# Nanobody substitutions at an interface with DsrE

The target was the sulfur reduction protein DsrE from Nitrospirota.

Target sequence: MSRYLVVASRDIAEYKGGDSLFDLSESLGKNQGNVFLFLVENGVLCARENSHFSSRMTDLASVGIQILADDVSCRARGIRRLTPGVHFSGMDELADAIGLGFDNIYWY

Starting nanobody, numbered sequentially along its chain: QVQLVESGGGVVQPGRSLRLSCAASGFTESIHKAGWYRQAPGKQRELVASILINYQYINYADSVKGRFTISRDNSKNTMYLQMNSLKPEDTAVYYCATKEQNYLTGTDYDHWGQGTQVTVSS

Predicted structure:
Amino acid sequence: MSRYLVVASRDIAEYKGGDSLFDLSESLGKNQGNVFLFLVENGVLCARENSHFSSRMTDLASVGIQILADDVSCRARGIRRLTPGVHFSGMDELADAIGLGFDNIYWY
Amino acid sequence: QVQLVESGGGVVQPGRSLRLSCAASGFTESIHKAGWYRQAPGKQRELVASILINYQYINYADSVKGRFTISRDNSKNTMYLQMNSLKPEDTAVYYCATKEQNYLTGTDYDHWGQGTQVTVSS
């Protein structure tokens, strides 16, 4: 089974192509891929509990996408609660996972 | 308070099998990673097997690949280590360890069990 990593570092509310991130992730997940969406830096902002994107994030999680938010980036931005379906992770866990391998990595 | 309790250790002959269990008790929201470590007398503690739960990756030490299998029962907060084809060099105290979701800390593992002895001798 293919393993895809999508890394998002920018606040999707503030740049063109934000919806494309969600659409790509969803499309990869529906094609029998394991998709890991890793949010870092300003990319964590959309995962806040009750953000404008909470329902979309919940929809992505419901189709099996593993949505992960960098704990350090969250701490720096005062984020203590995440939308249901999003889980805290860290750069050390990500580095370990990249070392074990993905079939493709998409950087946003 | 989270506690980790290992069980299933014992004395066995080479070639036999044991299954270790690590039962978590207390309050646990979610676990980021979990693993089994071992320490033989006079040696440093070393990784045996670990799970990166968020990424569904399992990692084994080279010395146990193909013989040991780590697994988890999410509904029971229990982790297992199936140890087949045991060798004398597998003799050690085996510890389980977990890291819970803790978005305010960067420590590798938050909790360790007190260990269970595995002795493989003829």

All structures and outcomes here were computed, so each verdict reflects a predicted interface score rather than a measured affinity.

## The contacts around target Arg3, Glu93 and Asp96

The first design, H32L/Y57W, was inferior to the start by the score. In the starting binder, His32 of CDR1 hydrogen-bonded to target Glu93, while Tyr57 of CDR2 hydrogen-bonded to target Arg3 and the Gly101 backbone and lay against Ala97 and Leu100. Leucine cannot replace histidine's side-chain hydrogen bond, which may have mattered, but the variant could not be placed reliably on the target.

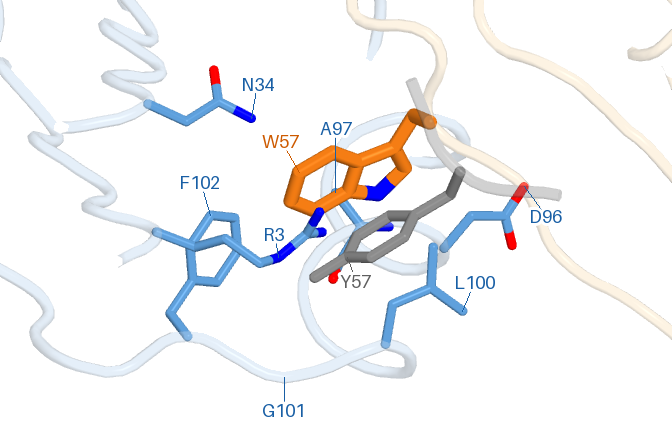
Y57W near target Arg3, Ala97, Leu100 and Gly101, with the old side chain in gray, the new one in orange and target residues in blue. The close-ups each come from a single predicted structure, whose polar contacts are dashed; the text counts only contacts that most of the models share.

L52K/L104T was predicted to be damaging relative to the start. Binder Leu52 had rested against target Asp96, and Leu104 in CDR3 against target Arg75 and Arg80. A lysine beside an aspartate might form a salt bridge, but no dependable pose emerged to support that idea or to show which substitution was costly.

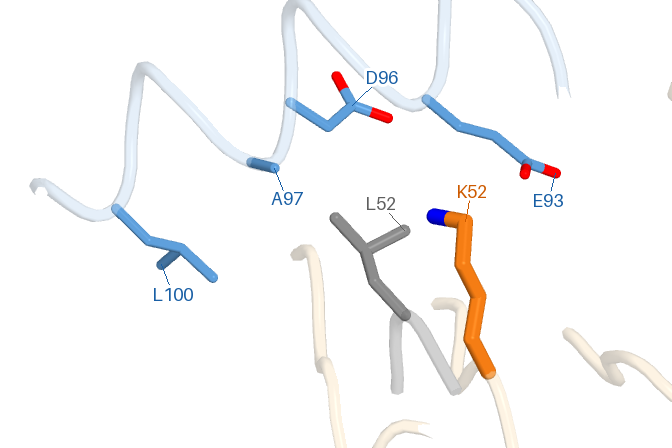
L52K beside target Glu93, Asp96, Ala97 and Leu100.

The H32L/Y57F design was also inferior by the score, leaving the start as the running best. Phenylalanine kept the ring of binder Tyr57 but lacked its hydrogen-bonding hydroxyl, and the pose was uncertain. The recurrence of H32L cast suspicion on losing the histidine beside target Glu93, although that substitution was never tested alone.

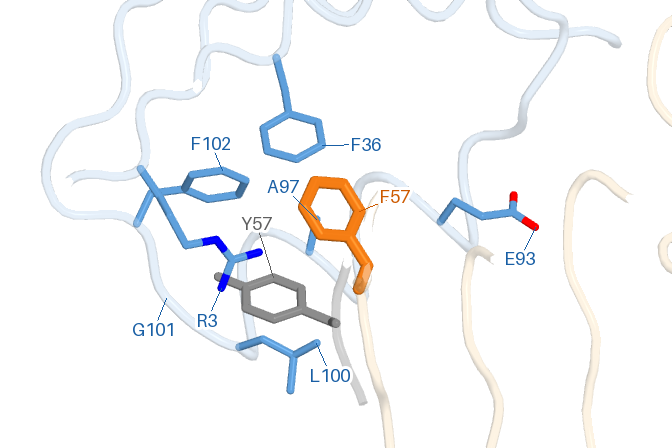
Y57F among target Arg3, Ala97, Leu100 and Gly101.

Y57V/N102S was superior by the score and became the running best. Binder Val57 gave up the tyrosine's hydrogen bonds but still met target Leu100, now joined by binder Asn59. Ser102 grazed target Phe88, whereas the asparagine had lacked a steady partner. Next door, binder Tyr103 gained contact with target Ile79 and a hydrogen bond to the Arg75 backbone. The smaller side chains may have let their neighbours settle more closely, though neither could be credited separately.

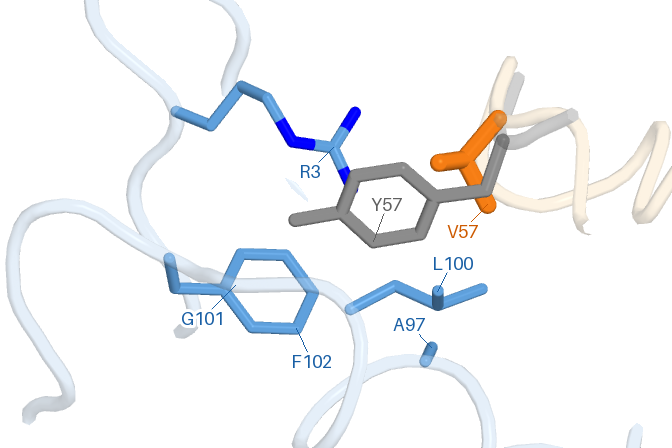
Y57V with target Arg3, Ala97 and Leu100.

## The hydrophobic patch at target Phe36 and Leu68, and its borders

Built on that running best, Y55L/Y103F was predicted to be severely damaging. Binder Tyr55 in CDR2 had nestled among target Phe36, Leu68, Glu93, Leu94, Ala97 and Phe102, hydrogen-bonding to Ser89 and, through its own backbone, to Arg3. Tyrosine suits such a site because it offers a broad nonpolar face with a polar tip. Both substitutions removed a hydroxyl, but with no trustworthy pose their effects could not be separated.

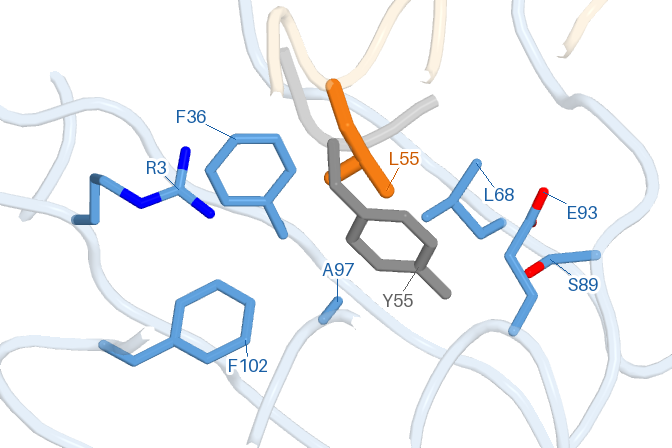
Y55L laid onto the earlier design's pose, among target Phe36, Leu68, Ser89 and Phe102.

With Y55R/Y103E, the design was far inferior by the score. Binder Tyr103 had lain against target Cys74, Arg75, Ile79, Arg80 and Phe88. Glutamate might complement those arginines, but it offers little surface for packing, and binder Arg55 would bring charge to a largely hydrophobic patch. Both were plausible costs, although the model found no convincing arrangement.

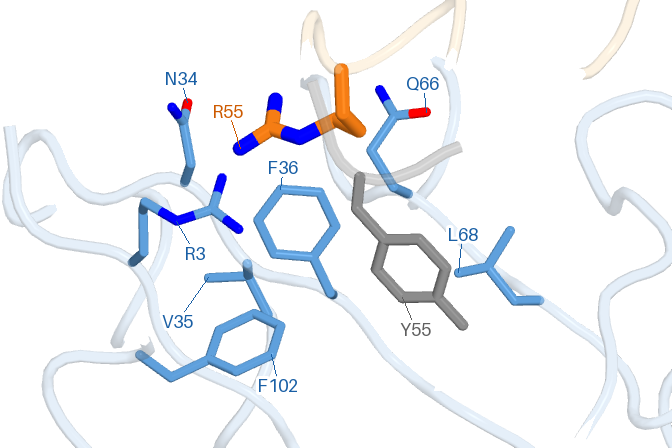
Y55R overlaid on the earlier design's pose, near target Arg3, Phe36, Gln66 and Leu68.

The prediction for K33V/T105S was strongly damaging. Binder Lys33 had only brushed target Glu93, and binder Thr105 had been equally marginal at target Asp71. The variant had no reliable pose, and these faint contacts did not explain so large a loss.

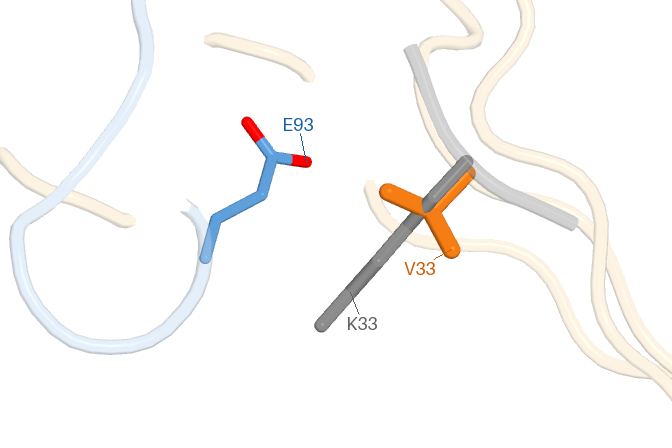
K33V laid onto the earlier design's pose, beside target Glu93.

K33R/Y55N came out far inferior to the running best by the score. Arginine preserved the charge at binder position 33, whereas asparagine at 55 was much smaller and more polar than the ring that had covered target Phe36 and Leu68. Lost hydrophobic packing seemed the likelier cause, though the complex was too uncertain to confirm it.

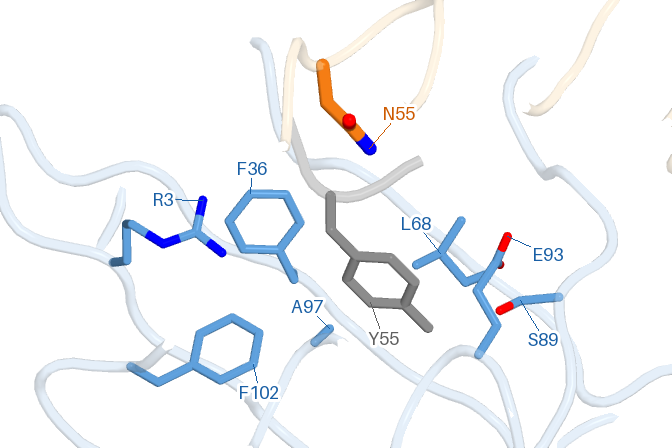
Y55N superimposed on the earlier design's pose, with target Phe36, Leu68, Ser89 and Ala97.

Pairing the substitutions L52Y/Y103F was predicted to be highly damaging. Binder Leu52 had fitted against target Asp96 and Ala97, on a helix where tyrosine might have been hard to accommodate. Binder Phe103 kept a ring but lacked the hydroxyl that had presumably bonded to the backbone of target Arg75. No credible pose was available to test either explanation.

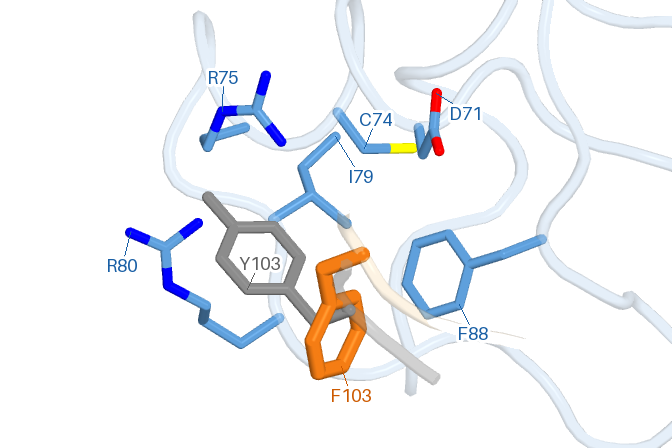
Y103F among target Cys74, Arg75, Ile79, Arg80 and Phe88.

By the score, Y55L/Q101F was inferior to the running best. Binder Leu55 kept the backbone hydrogen bond to target Arg3 and touched Phe38, Leu68 and Glu93, but lost the Ser89 bond and the contacts with Phe36, Leu94, Ala97 and Phe102. Binder Phe101 leaned on target Asp71 and Phe88, giving up glutamine's contact with His87 and its bond to the Phe88 backbone. Binder Tyr103 also lost its bond to target Arg75. The new packing apparently did not repay these losses.

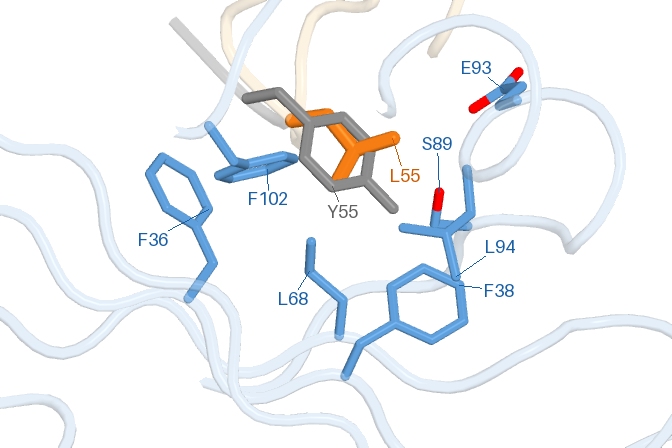
Y55L with target Phe36, Phe38, Leu68, Ser89 and Glu93.

## CDR2 along target Phe88 to Leu100

L52F/N54I was predicted to be damaging. Binder Phe52 retained target Asp96 and Ala97 and added Glu93. Binder Ile54 still touched target Leu68 but could not reproduce asparagine's hydrogen bonds to Glu93 and the Phe88 backbone. Those bonds may have been worth more than the gains, which included a salt bridge from binder Lys99 to target Glu93.

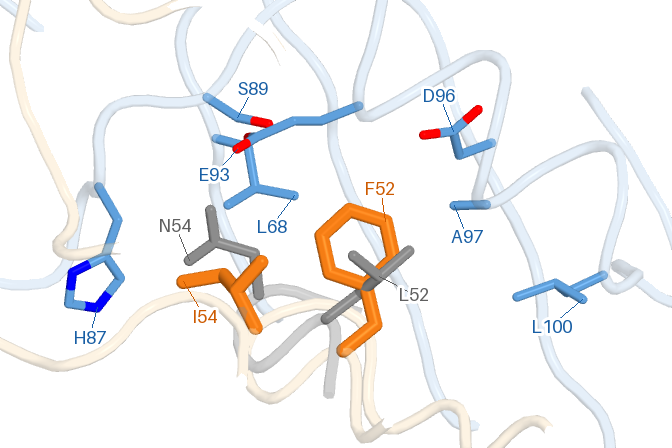
L52F/N54I near target Leu68, Glu93, Asp96 and Ala97.

The design carrying L52N/N59I was far inferior by the score. It put a polar amide where binder Leu52 had met target Asp96 and Ala97, and a branched hydrocarbon where binder Asn59 had met target Leu100. Losing leucine's nonpolar surface may have hurt, but the new contacts could not be modelled with confidence.

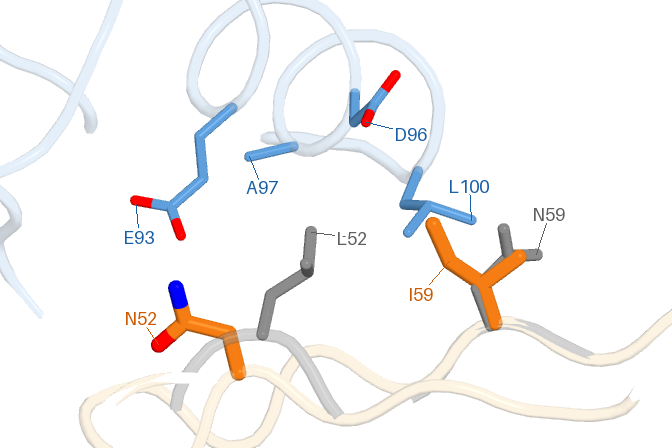
L52N/N59I laid onto the earlier design's pose, along target Glu93, Asp96, Ala97 and Leu100.

## The loops around target Asp71, Phe88 and Glu93

K33N/G106H was predicted to be advantageous and joined Y57V/N102S in the running best. Binder Gly106 had scarcely reached target Asp71, whereas His106 hydrogen-bonded to it and pressed against both Asp71 and Val72. Binder Asn33 had no lasting contact. Binder Gln101 and Tyr103 also engaged target Asp71, with the tyrosine leaving target Arg75 and Ile79. A hydrogen-bonding side chain beside the carboxylate offered a reasonable explanation, although the pair left each substitution's share unresolved.

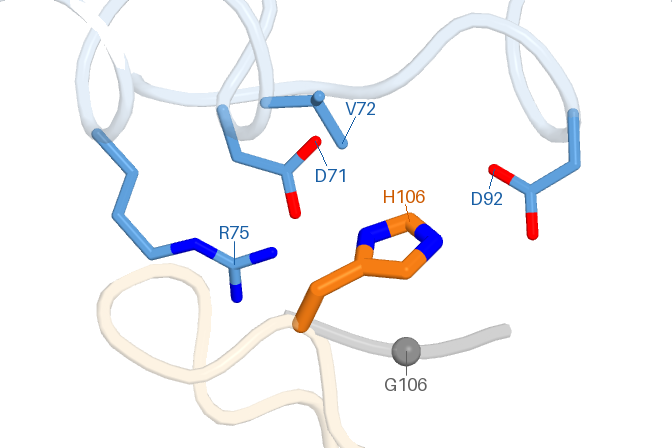
G106H beside target Asp71, Val72, Arg75 and Asp92.

Against this running best, N54D/Y103M was far inferior by the score. Unlike binder Asn54, aspartate cannot donate a side-chain hydrogen bond, and its charge could repel target Glu93. Methionine removed the ring and hydroxyl of binder Tyr103, which by now lay against target Asp71, Phe88, Ser89 and Glu93 and hydrogen-bonded to Glu93. Either change might explain why no well-defined complex emerged.

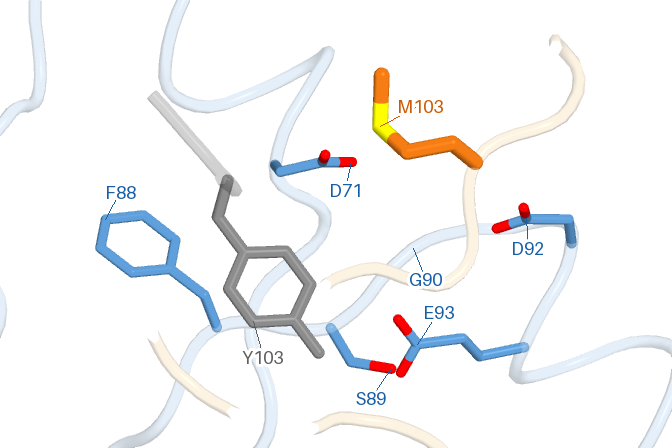
Y103M overlaid on the earlier design's pose, near target Asp71, Phe88, Ser89 and Glu93.

For L104E/T105Q, the predicted effect was severely damaging. Binder Leu104 had rested on target Arg80 and Phe88, but Glu104 held no consistent contact despite the nearby positive charge. Position 105 merely traded a glancing touch on target Arg75 for one on Asp71. The binder shifted, and its Gln101 and Tyr103 lost their hold on target Asp71, suggesting that the leucine may have helped seat the loop.

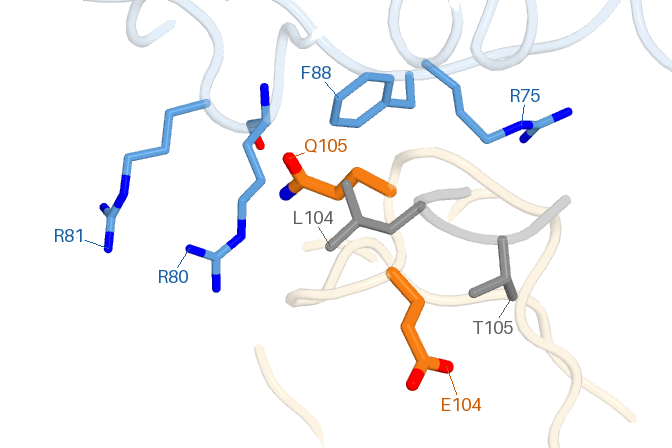
L104E/T105Q with target Arg75, Arg80, Arg81 and Phe88.

Y55R/L104W proved far inferior by the score. Arginine again replaced binder Tyr55 at the target's hydrophobic patch, while tryptophan added bulk where binder Leu104 had met target Arg80 and Phe88. Buried charge and crowding were both possible causes, but the binder's placement remained unresolved.

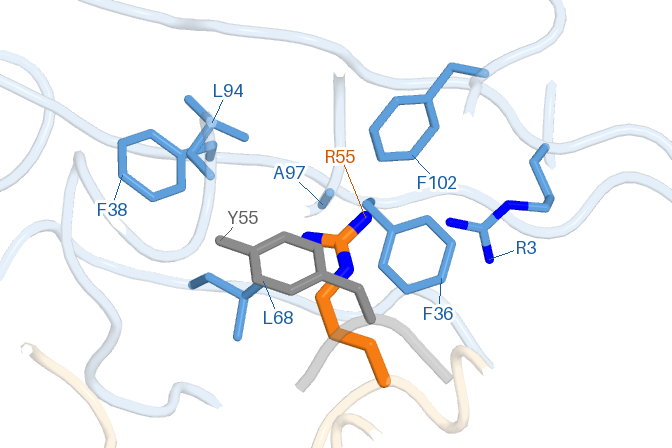
Y55R laid onto the earlier design's pose, among target Phe36, Phe38, Leu68 and Leu94.

The Q101R/Y109S design was superior by the score and took over as the running best. Binder Gln101 had hydrogen-bonded to target Asp71, whereas Arg101 formed salt bridges with target Asp92 and Glu93. Its long, positive side chain suited this acidic pair and may have outweighed the lost bond between binder Asn54 and target Glu93. Binder position 109 had no steady contact before or after, though an indirect contribution remained possible.

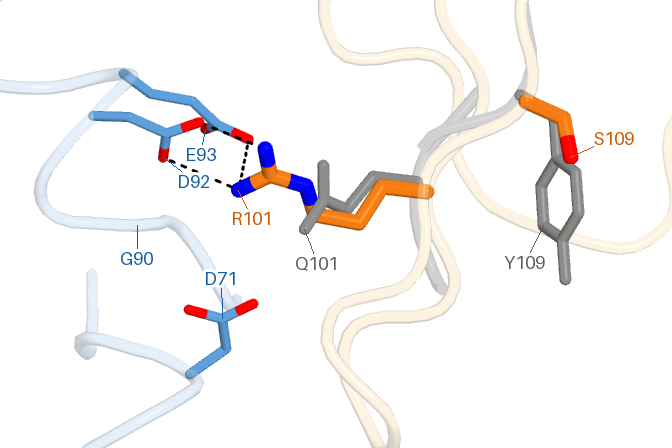
Q101R/Y109S with target Asp71, Gly90, Asp92 and Glu93.

S30Y/Y55L was predicted to be strongly damaging. Unlike serine, binder Tyr30 engaged the target, hydrogen-bonding to Asp71 and touching Phe88. Binder Leu55 kept much of the tyrosine's packing and reached target Phe38, but lost Phe36 and the Ser89 bond. Binder Leu52 also slid from target Asp96 and Ala97 to Glu93. The new CDR1 contacts apparently could not offset the disturbance in CDR2.

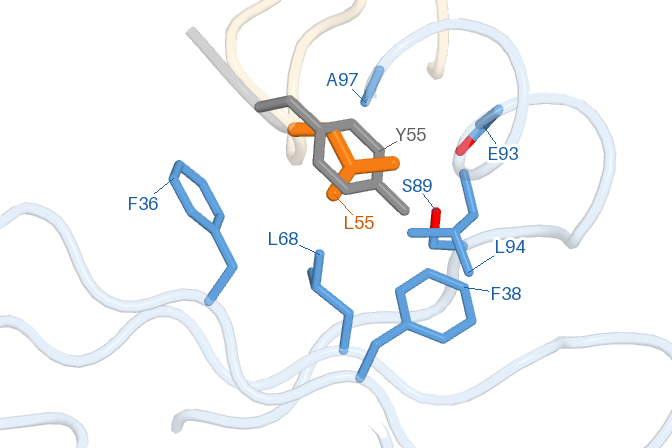
Y55L among target Phe36, Phe38, Leu68, Ser89 and Leu94.

## The interface as a whole

The best design overall carried K33N/Y57V/Q101R/N102S/G106H/Y109S. It was far superior to the start by the score, and its interface was predicted with confidence.

Its sequence: QVQLVESGGGVVQPGRSLRLSCAASGFTESIHNAGWYRQAPGKQRELVASILINYQVINYADSVKGRFTISRDNSKNTMYLQMNSLKPEDTAVYYCATKERSYLTHTDSDHWGQGTQVTVSS

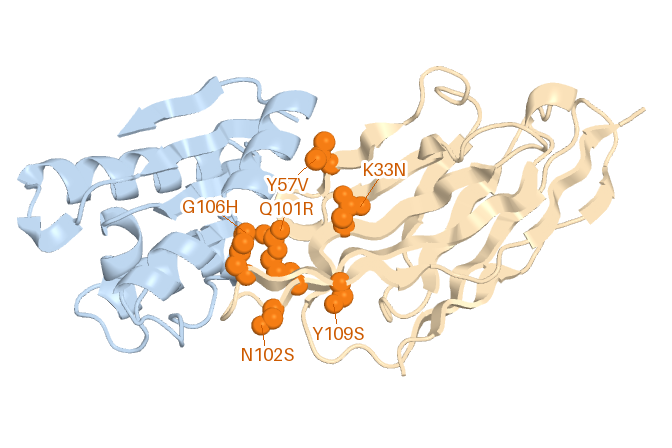
The whole final complex, with the target in pale blue, the binder in pale orange and side chains that differ from the start as orange spheres.

In CDR2, the predictions favored tyrosine at binder position 55, covering the target's hydrophobic Phe36, Leu68, Leu94 and Ala97 while hydrogen-bonding to Ser89. Every design that replaced it was inferior, although each carried a second substitution. Around it, they favored a neutral hydrogen-bond donor, Asn54, for the target's Phe88 backbone, and modest aliphatic side chains, Leu52 and Val57, along target Asp96 to Leu100. In CDR1, they favored keeping His32 beside target Glu93.

In CDR3, the predictions favored partners for the target's acidic residues: a positive binder Arg101 for Asp92 and Glu93, and a hydrogen-bonding binder His106 for Asp71. Between them, the binder's aromatic Tyr103 and nonpolar Leu104 covered target Phe88, with the tyrosine also bonding to target Glu93.

With the caution that all substitutions came in pairs, the predictions argued against charged or smaller residues at binder position 55, negative charge at 54, 103 or 104, and giving up the hydrogen bonds of Asn54, Tyr55 or Tyr103 for nonpolar contact alone.